The target is holo-[acyl-carrier-protein] synthase from Oenococcus oeni.

Target sequence: MSYRIGIDIESISDVQAAAEKHKQFLDKVLTKSEQKQLAGRKGNGYYAYLAGRFSSKEAYAKATGFGIGSKVNFTDIEILDDENGAPRLSVSGRSLFLNAKSYQISISHKIKLDLVATEVLIEVEDGNSDS

Starting nanobody sequence: DVQLVESGGGLVQPGGSLRLSCVASGFLFHVNFMGWVRQAPGKGLEWVSEIFGGFQTDYADSVKGRFAISRDNAKNTLYLQMNRLKPEDTAVYYCARGEARRGDIDYAGQGTQVTVSS

Backbone model:
Amino acid sequence: MSYRIGIDIESISDVQAAAEKHKQFLDKVLTKSEQKQLAGRKGNGYYAYLAGRFSSKEAYAKATGFGIGSKVNFTDIEILDDENGAPRLSVSGRSLFLNAKSYQISISHKIKLDLVATEVLIEVEDGNSDS
Amino acid sequence: DVQLVESGGGLVQPGGSLRLSCVASGFLFHVNFMGWVRQAPGKGLEWVSEIFGGFQTDYADSVKGRFAISRDNAKNTLYLQMNRLKPEDTAVYYCARGEARRGDIDYAGQGTQVTVSS
Repeated sequence: MSYRIGIDIESISDVQAAAEKHKQFLDKVLTKSEQKQLAGRKGNGYYAYLAGRFSSKEAYAKATGFGIGSKVNFTDIEILDDENGAPRLSVSGRSLFLNAKSYQISISHKIKLDLVATEVLIEVEDGNSDS
Repeated sequence: DVQLVESGGGLVQPGGSLRLSCVASGFLFHVNFMGWVRQAPGKGLEWVSEIFGGFQTDYADSVKGRFAISRDNAKNTLYLQMNRLKPEDTAVYYCARGEARRGDIDYAGQGTQVTVSS
């Protein structure tokens, strides 16, 4: 069993500024389901959610190790809060990491400091142990 | 103030390579749409490439497979690696902030000249 890790830190206000400037920011970053979860949030919670999702997708891309021009797209990565409020990451299409057994994610907000920190862990299925 | 400064242009023979750089200041550019556009003599602006976030890229069909856009967020620098250059690539190349493919550019630099000729 091996693991790959990606970590990202973002300014919540920087993400807010980009989203306010670019009308298509939400559609480029968030899936329809994520936008539905976002729509129920207000005030600082709105941009904290958005920044957390943007940062989590950056962290996933880092964990894969795919280079610039890679197969990873923001909307292929989906992070939804489950019924307990815990974020759950799923990936589709060309953004899938081959041989991934599971994805784990942690999102921490420090709104007072204008920060979100995210970590994505990919559990990679063992290779041929007989070799 | 927002500032974009391009460099790395020059004269190169067909088949050659150049790497353009764009140093950004006055904004945190990794959360913005960034890209390259070019203007050939007597022509309008043509979209070349776009990067969004740290990894999501796109290219005009005319440059796919030959050009590679990248960024270094620690240095606030955008790059365009241009390989297998053709005379048709001769243009002034501009670094742009905004969705340049859609024509939604709010800042562009002064440009850097790329000339592909024998």

All structures and binding outcomes here are computational predictions, and none comes from an experiment.

The first step, G54K+F55L, is predicted to be damaging relative to the starting design, which remains the template. Binder G54 makes a backbone hydrogen bond to target E58, while binder F55 rests against target K57, E58, A61 and V72 through F74. The variant cannot be placed reliably on the target. A long lysine may crowd the loop, or leucine may fit poorly where the ring lies, but the two effects cannot be separated.

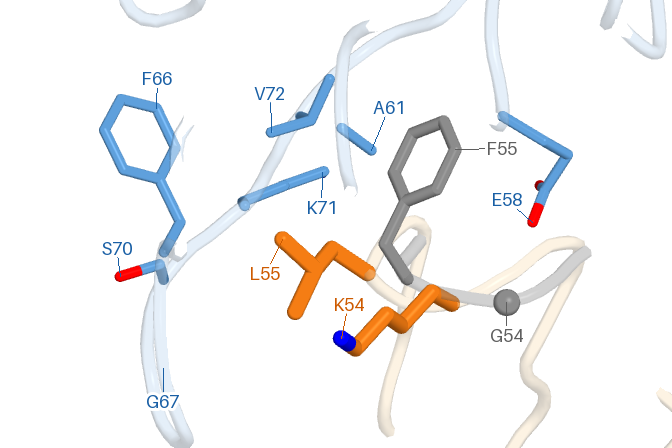
Binder G54K+F55L is shown near target E58, A61 and V72, with old side chains in gray, new ones in orange and target residues in blue. These views use one predicted model apiece and draw its polar contacts as dashes; the text counts only contacts that most of the models share.

F52L is predicted to be tolerated. Binder F52 touches target F25, K28, V29 and F74, whereas leucine reaches only F74. The ring's wider coverage of this largely hydrophobic patch therefore seems dispensable in this pose. With nothing gained, the template keeps F52.

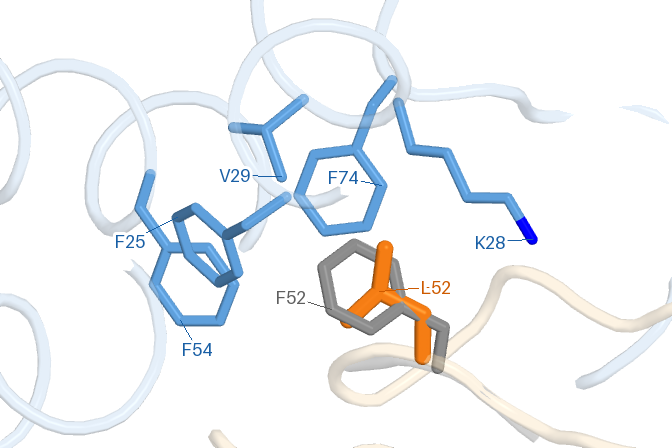
Binder F52L is shown with target F25, K28, V29 and F74.

With F55I, the nanobody is expected to be a weaker binder. The phenylalanine's broad contact around target E58, A61 and F74 gives way to an uncertain binding mode. Isoleucine is also hydrophobic, so its shorter, beta-branched shape may be the difficulty. The substitution is dropped.

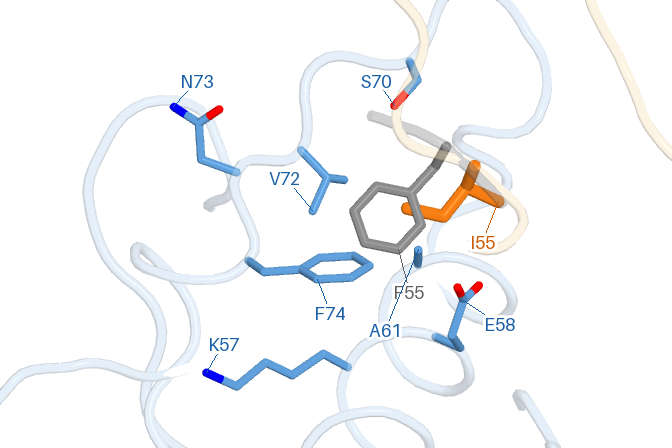
Binder F55I is shown among target K57, E58, A61 and F74.

F33T+D106E is predicted to destabilize the complex and is set aside. In the template, binder F33 lies against target H22 and K28, and binder D106 forms a salt bridge with target K21. The variant has no dependable pose. Glutamate preserves the charge while threonine removes an aromatic ring, making F33T the likelier cause, though this step does not isolate it.

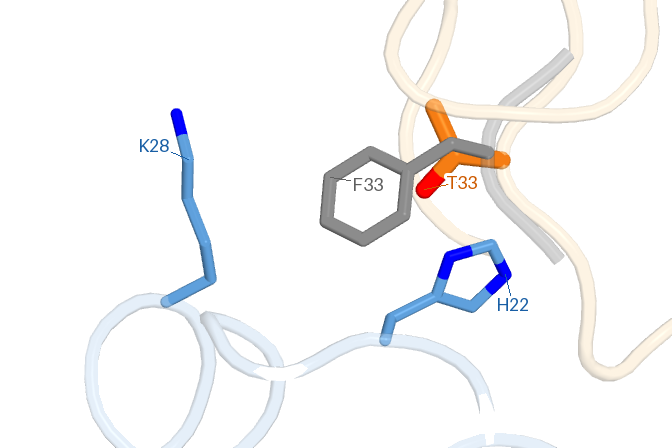
Binder F33T, laid onto the template's pose, is shown beside target H22 and K28.

The next step, F55L+R101Y, is predicted to be damaging, so the template stands. Binder R101 has no consistent partner on the target, unlike the well-packed F55, and neither new side chain can be located with confidence. Suspicion falls on leucine at position 55, although a contribution from the tyrosine cannot be excluded.

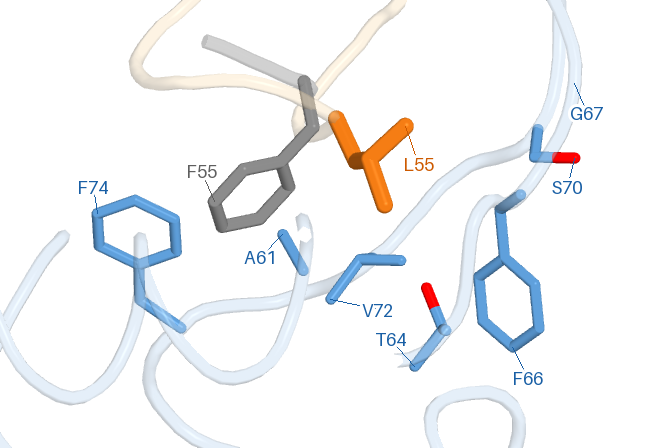
Binder F55L is shown with target A61, F66, V72 and F74.

F33Y alone is expected to give a weaker binder and is not kept. It adds just a hydroxyl to the ring that meets target H22 and K28, yet the nanobody no longer settles into a clear pose. The site may have trouble accommodating the extra length or polarity.

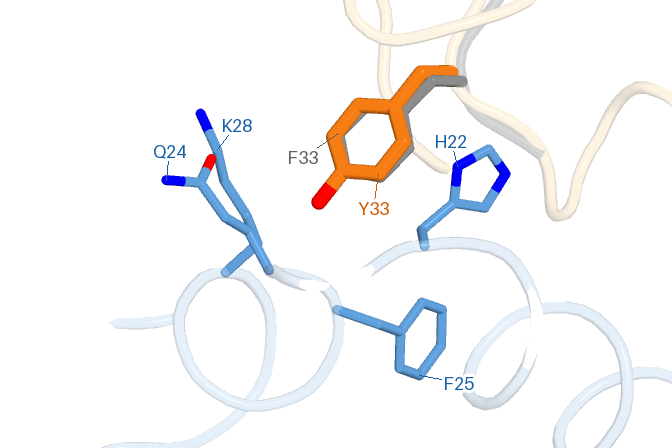
Binder F33Y is shown near target H22, Q24, F25 and K28.

F52Y+G54A is predicted to destabilize the complex, leaving the template unchanged. Tyrosine adds a polar group to the ring facing target F25, V29 and F74, and alanine adds a methyl where the binder's backbone bonds to target E58. Either could disturb the fit, but the variant's placement is too uncertain to tell.

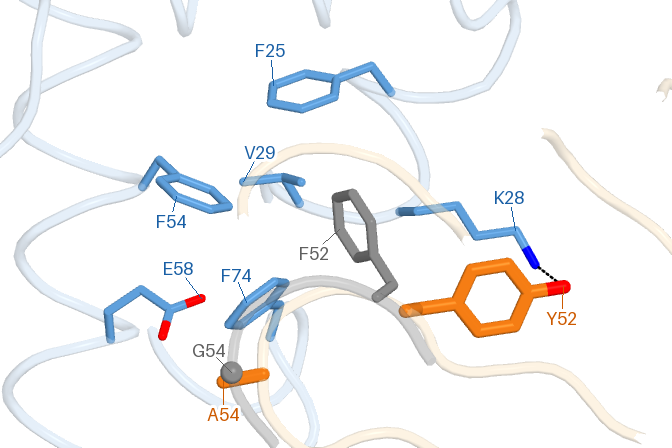
Binder F52Y+G54A is shown with target F25, V29, E58 and F74.

D106I is predicted to leave binding about the same. The salt bridge to target K21 becomes a packing contact, plausible because lysine has a long hydrocarbon stem. Binder N32 adds packing against target H22 and binder E99 hydrogen-bonds to the backbone of target Q24, while binder F52 leaves target K28. The charge pair appears replaceable, but the template retains D106.

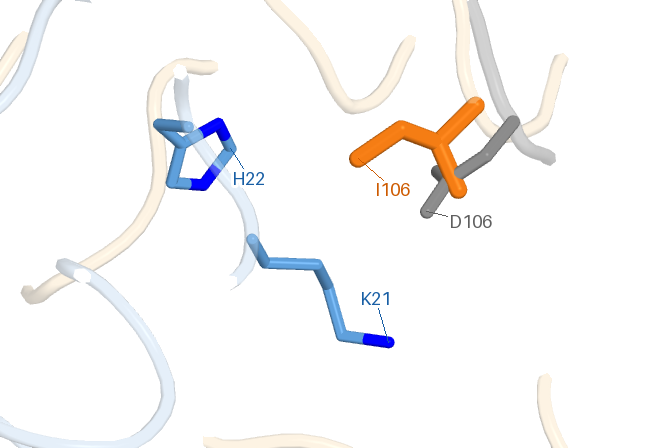
Binder D106I is shown beside target K21 and H22.

L28I+F55N is predicted to be tolerated, without displacing the template. Isoleucine touches target D14 as leucine does. Asparagine leaves the phenylalanine's site and hydrogen-bonds to the backbone of target G69 and S70. Binder G54 and Q56 lose their bonds to target E58 and F74, respectively, while binder F33 and E99 gain contacts along target H22 to Q24. These new interactions may offset the losses, suggesting that an aromatic ring is not the only option at position 55.

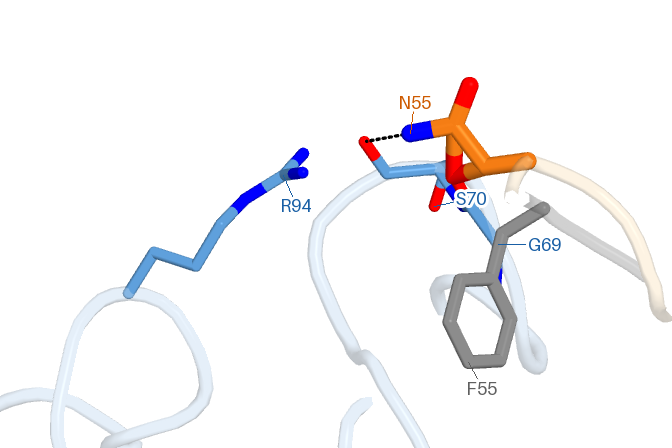
Binder F55N is shown near target G69, S70 and R94, with the old binder laid onto the new pose.

G53M+G54S is predicted to be advantageous and becomes the template. Binder G53 only grazes the target, whereas methionine extends into the patch formed by target F25, K28, V29 and F74. Serine lies against target F74, replacing the glycine's backbone bond to target E58. The pose shifts: binder F52 gives up target F25 and V29, and binder F33 trades target K28 for Q24, F25 and a backbone hydrogen bond to H22. A flexible, nonpolar side chain filling the patch is a plausible source of the gain, though the two substitutions arrive together.

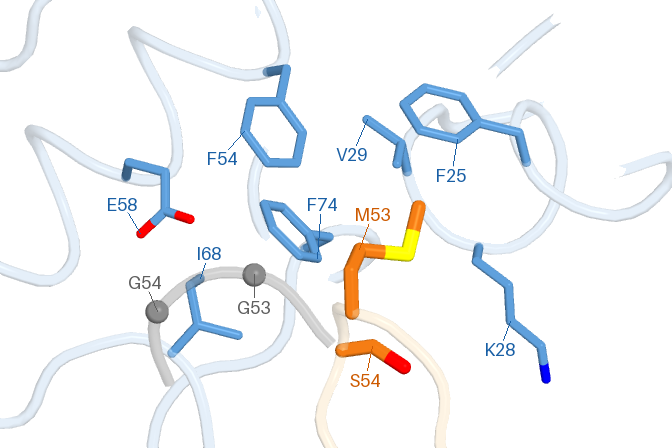
Binder G53M+G54S is shown with target F25, K28, V29 and F74.

With L28A, the nanobody is expected to be a much stronger binder, and the alanine joins the template. Binder residue 28 touches target D14 both before and after, so the contacts do not explain the large gain. One possibility is that a small side chain sits more easily beside the charged aspartate than a bulky leucine or isoleucine.

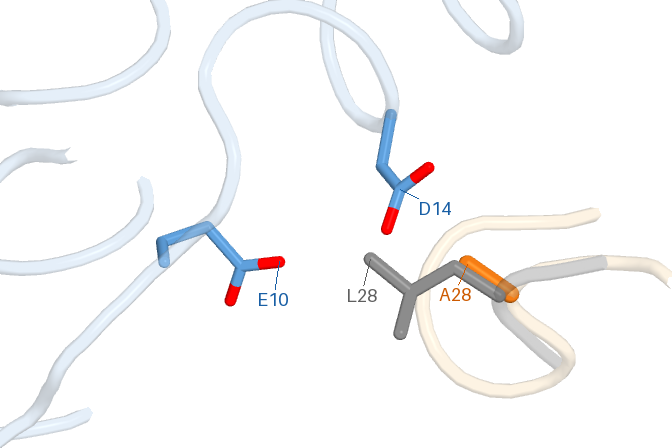
Binder L28A is shown near target E10 and D14.

G98E is predicted to be severely damaging and is discarded. Binder G98 just brushes target H22, and with glutamate in its place no reliable binding mode emerges. There may be no room for a large, charged side chain here, or the loop may depend on glycine's backbone freedom.

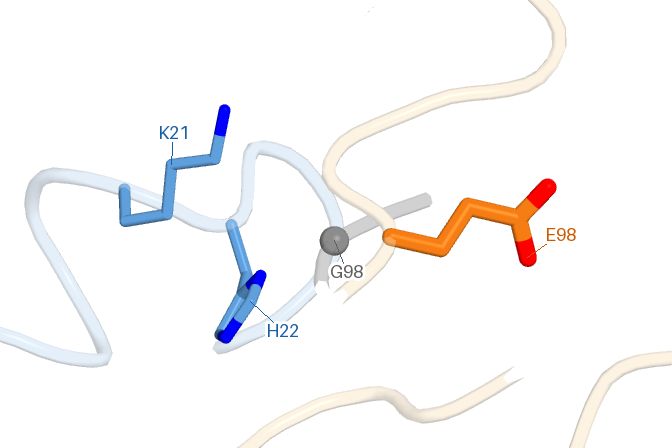
Binder G98E, laid onto the template's pose, is shown with target K21 and H22.

M53G+Q56N is predicted to destabilize the complex greatly, so neither substitution is kept. Glycine vacates the hydrophobic patch, making only glancing contact with target F54, E58 and F74. Asparagine keeps the glutamine's hydrogen bond to target K28 and adds one to target N73. The nanobody shifts, and binder F33 loses its backbone bond to target H22. Since binder S54 is still present, the result points toward the side chain at position 53 as important, although Q56N may share responsibility.

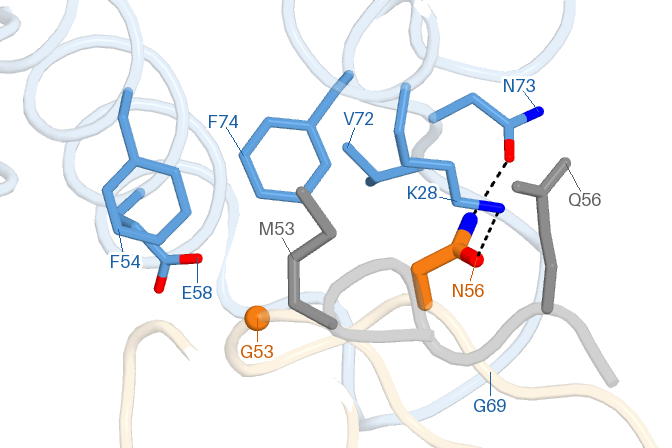
Binder M53G+Q56N is shown with target K28, F54, E58, N73 and F74.

S54Y is expected to yield a far weaker binder, and the template keeps its serine. Tyrosine meets target I68 instead of F74. Next door, binder M53 gains target F54 but loses F25 and K28, and binder F33 also parts from target F25. The bulky ring seems to find its own contact at the expense of its neighbors' fit.

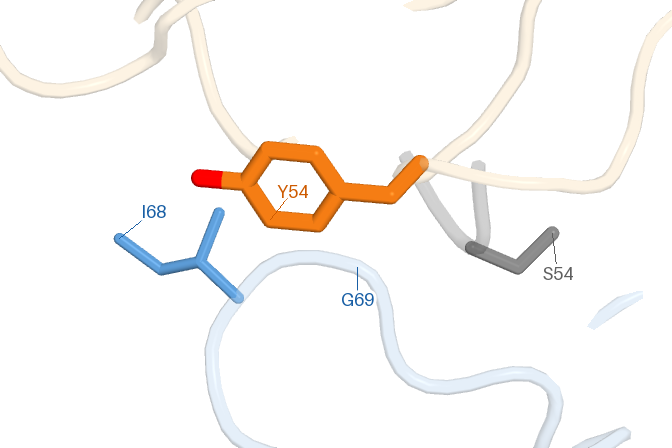
Binder S54Y is shown near target I68 and G69, with the old binder laid onto the new pose.

M53L is predicted to be tolerated. Leucine holds on to target F25 and V29 and exchanges target K28 and F74 for F54. This suggests that the patch needs nonpolar bulk of about this size more than methionine itself. The template stays with M53.

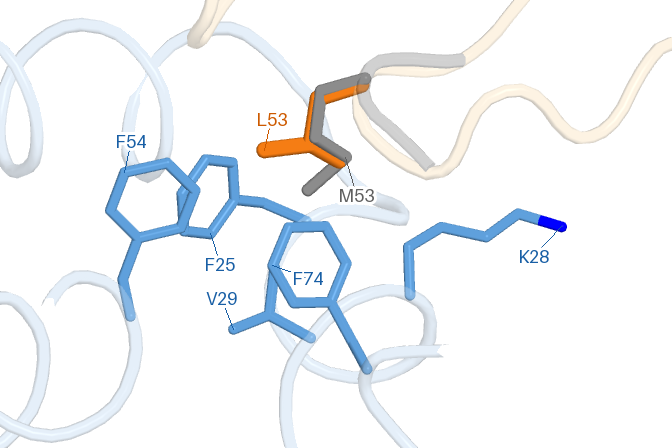
Binder M53L is shown among target F25, K28, V29, F54 and F74.

F33Y, made on the current template, is predicted to be highly damaging and is dropped. Tyrosine preserves the contacts with target H22 and Q24 and adds hydrogen bonds to the backbone of target Q24 and F25, but it no longer packs against F25. Binder M53 also loses target K28 and F74, and binder E99 loses its packing with target Q24. The added bonds apparently fail to repay the disturbed packing.

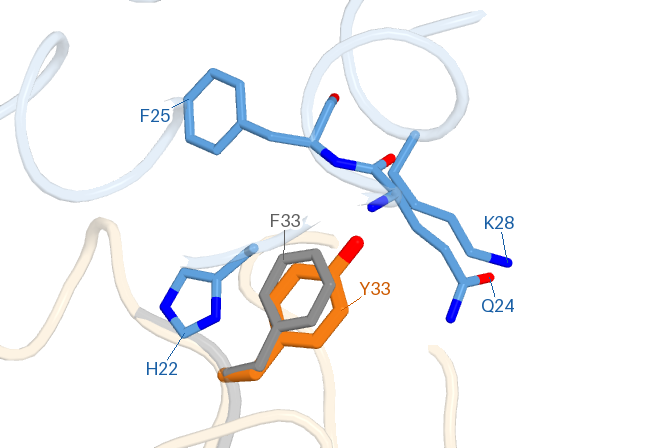
Binder F33Y is shown with target H22, Q24, F25 and K28.

The step F52L+R102Y is predicted to destabilize the complex sharply and is not carried forward. Binder F52 now lies against target Q24 and K28, and leucine retains only K28. Tyrosine scarcely reaches target Q24, where the arginine rests, and binder E99 stops packing there too. The combined retreat from Q24 may explain the loss. F52L alone is tolerated in the starting pose, but the ring's partners have since changed, so R102Y cannot be singled out.

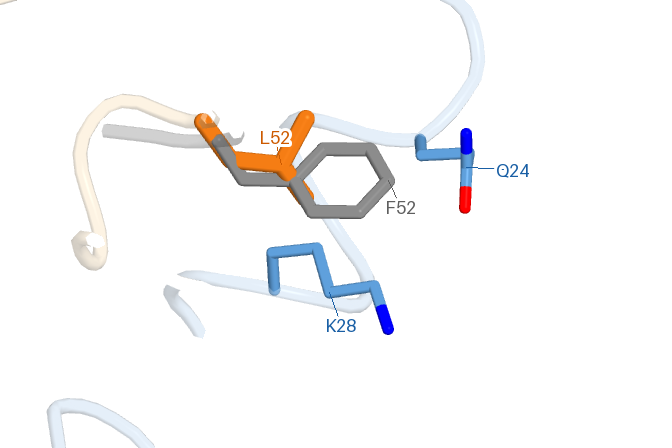
Binder F52L is shown beside target Q24 and K28.

With H30E, a much weaker binder is expected, and the template keeps H30. The histidine hydrogen-bonds to target E10 and rests against target F54. Glutamate loses both interactions and places its negative charge next to that of E10, making repulsion a likely cause. Binder M53 also slips off target K28 and F74, and binder D106 off target K21.

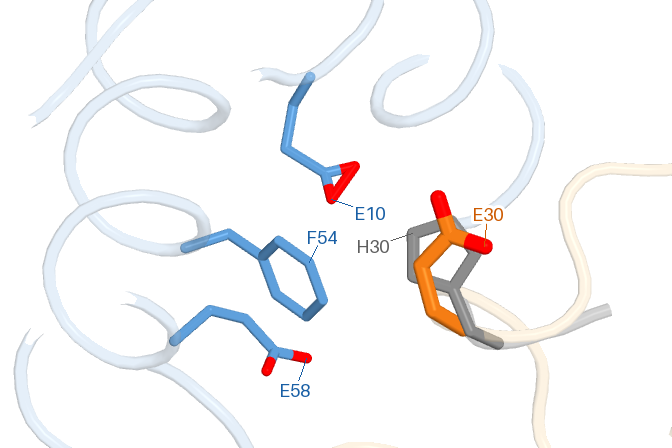
Binder H30E is shown with target E10, F54 and E58.

The best design of the series carries L28A+G53M+G54S. It is expected to be a far stronger binder than the starting nanobody, and its interface is modelled with confidence.

Final nanobody sequence: DVQLVESGGGLVQPGGSLRLSCVASGFAFHVNFMGWVRQAPGKGLEWVSEIFMSFQTDYADSVKGRFAISRDNAKNTLYLQMNRLKPEDTAVYYCARGEARRGDIDYAGQGTQVTVSS

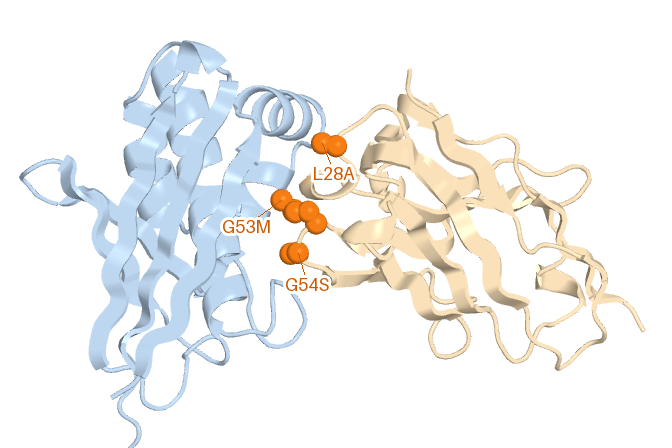
The whole final complex is shown with the target in pale blue, the binder in pale orange and the side chains of L28A+G53M+G54S as orange spheres.

The predictions favor a binder that covers the hydrophobic patch around target F25, V29 and F74 with a medium-sized nonpolar side chain at position 53, either methionine or leucine, next to a small residue such as serine at 54. They favor phenylalanine at binder position 33 against target H22, Q24 and F25, histidine at 30 as a hydrogen-bond partner for target E10, and alanine over leucine at 28 beside target D14. Binder F52, E99 and R102 gather around target Q24 and appear worth keeping together. The final model also has hydrogen bonds from binder N32 to target H22 and from binder Q56 to target K28, plus a salt bridge from binder D104 to target K23, though no step tests these alone.

There seems to be some freedom at binder position 106, which accepts isoleucine, and at 55, where asparagine is tolerated alongside L28I, although both results come from the starting design. The predictions argue against a hydroxyl-bearing side chain at binder position 33, a return to glycine at 53, a large residue at 54, leucine or isoleucine at 55, and glutamate at 30 or 98.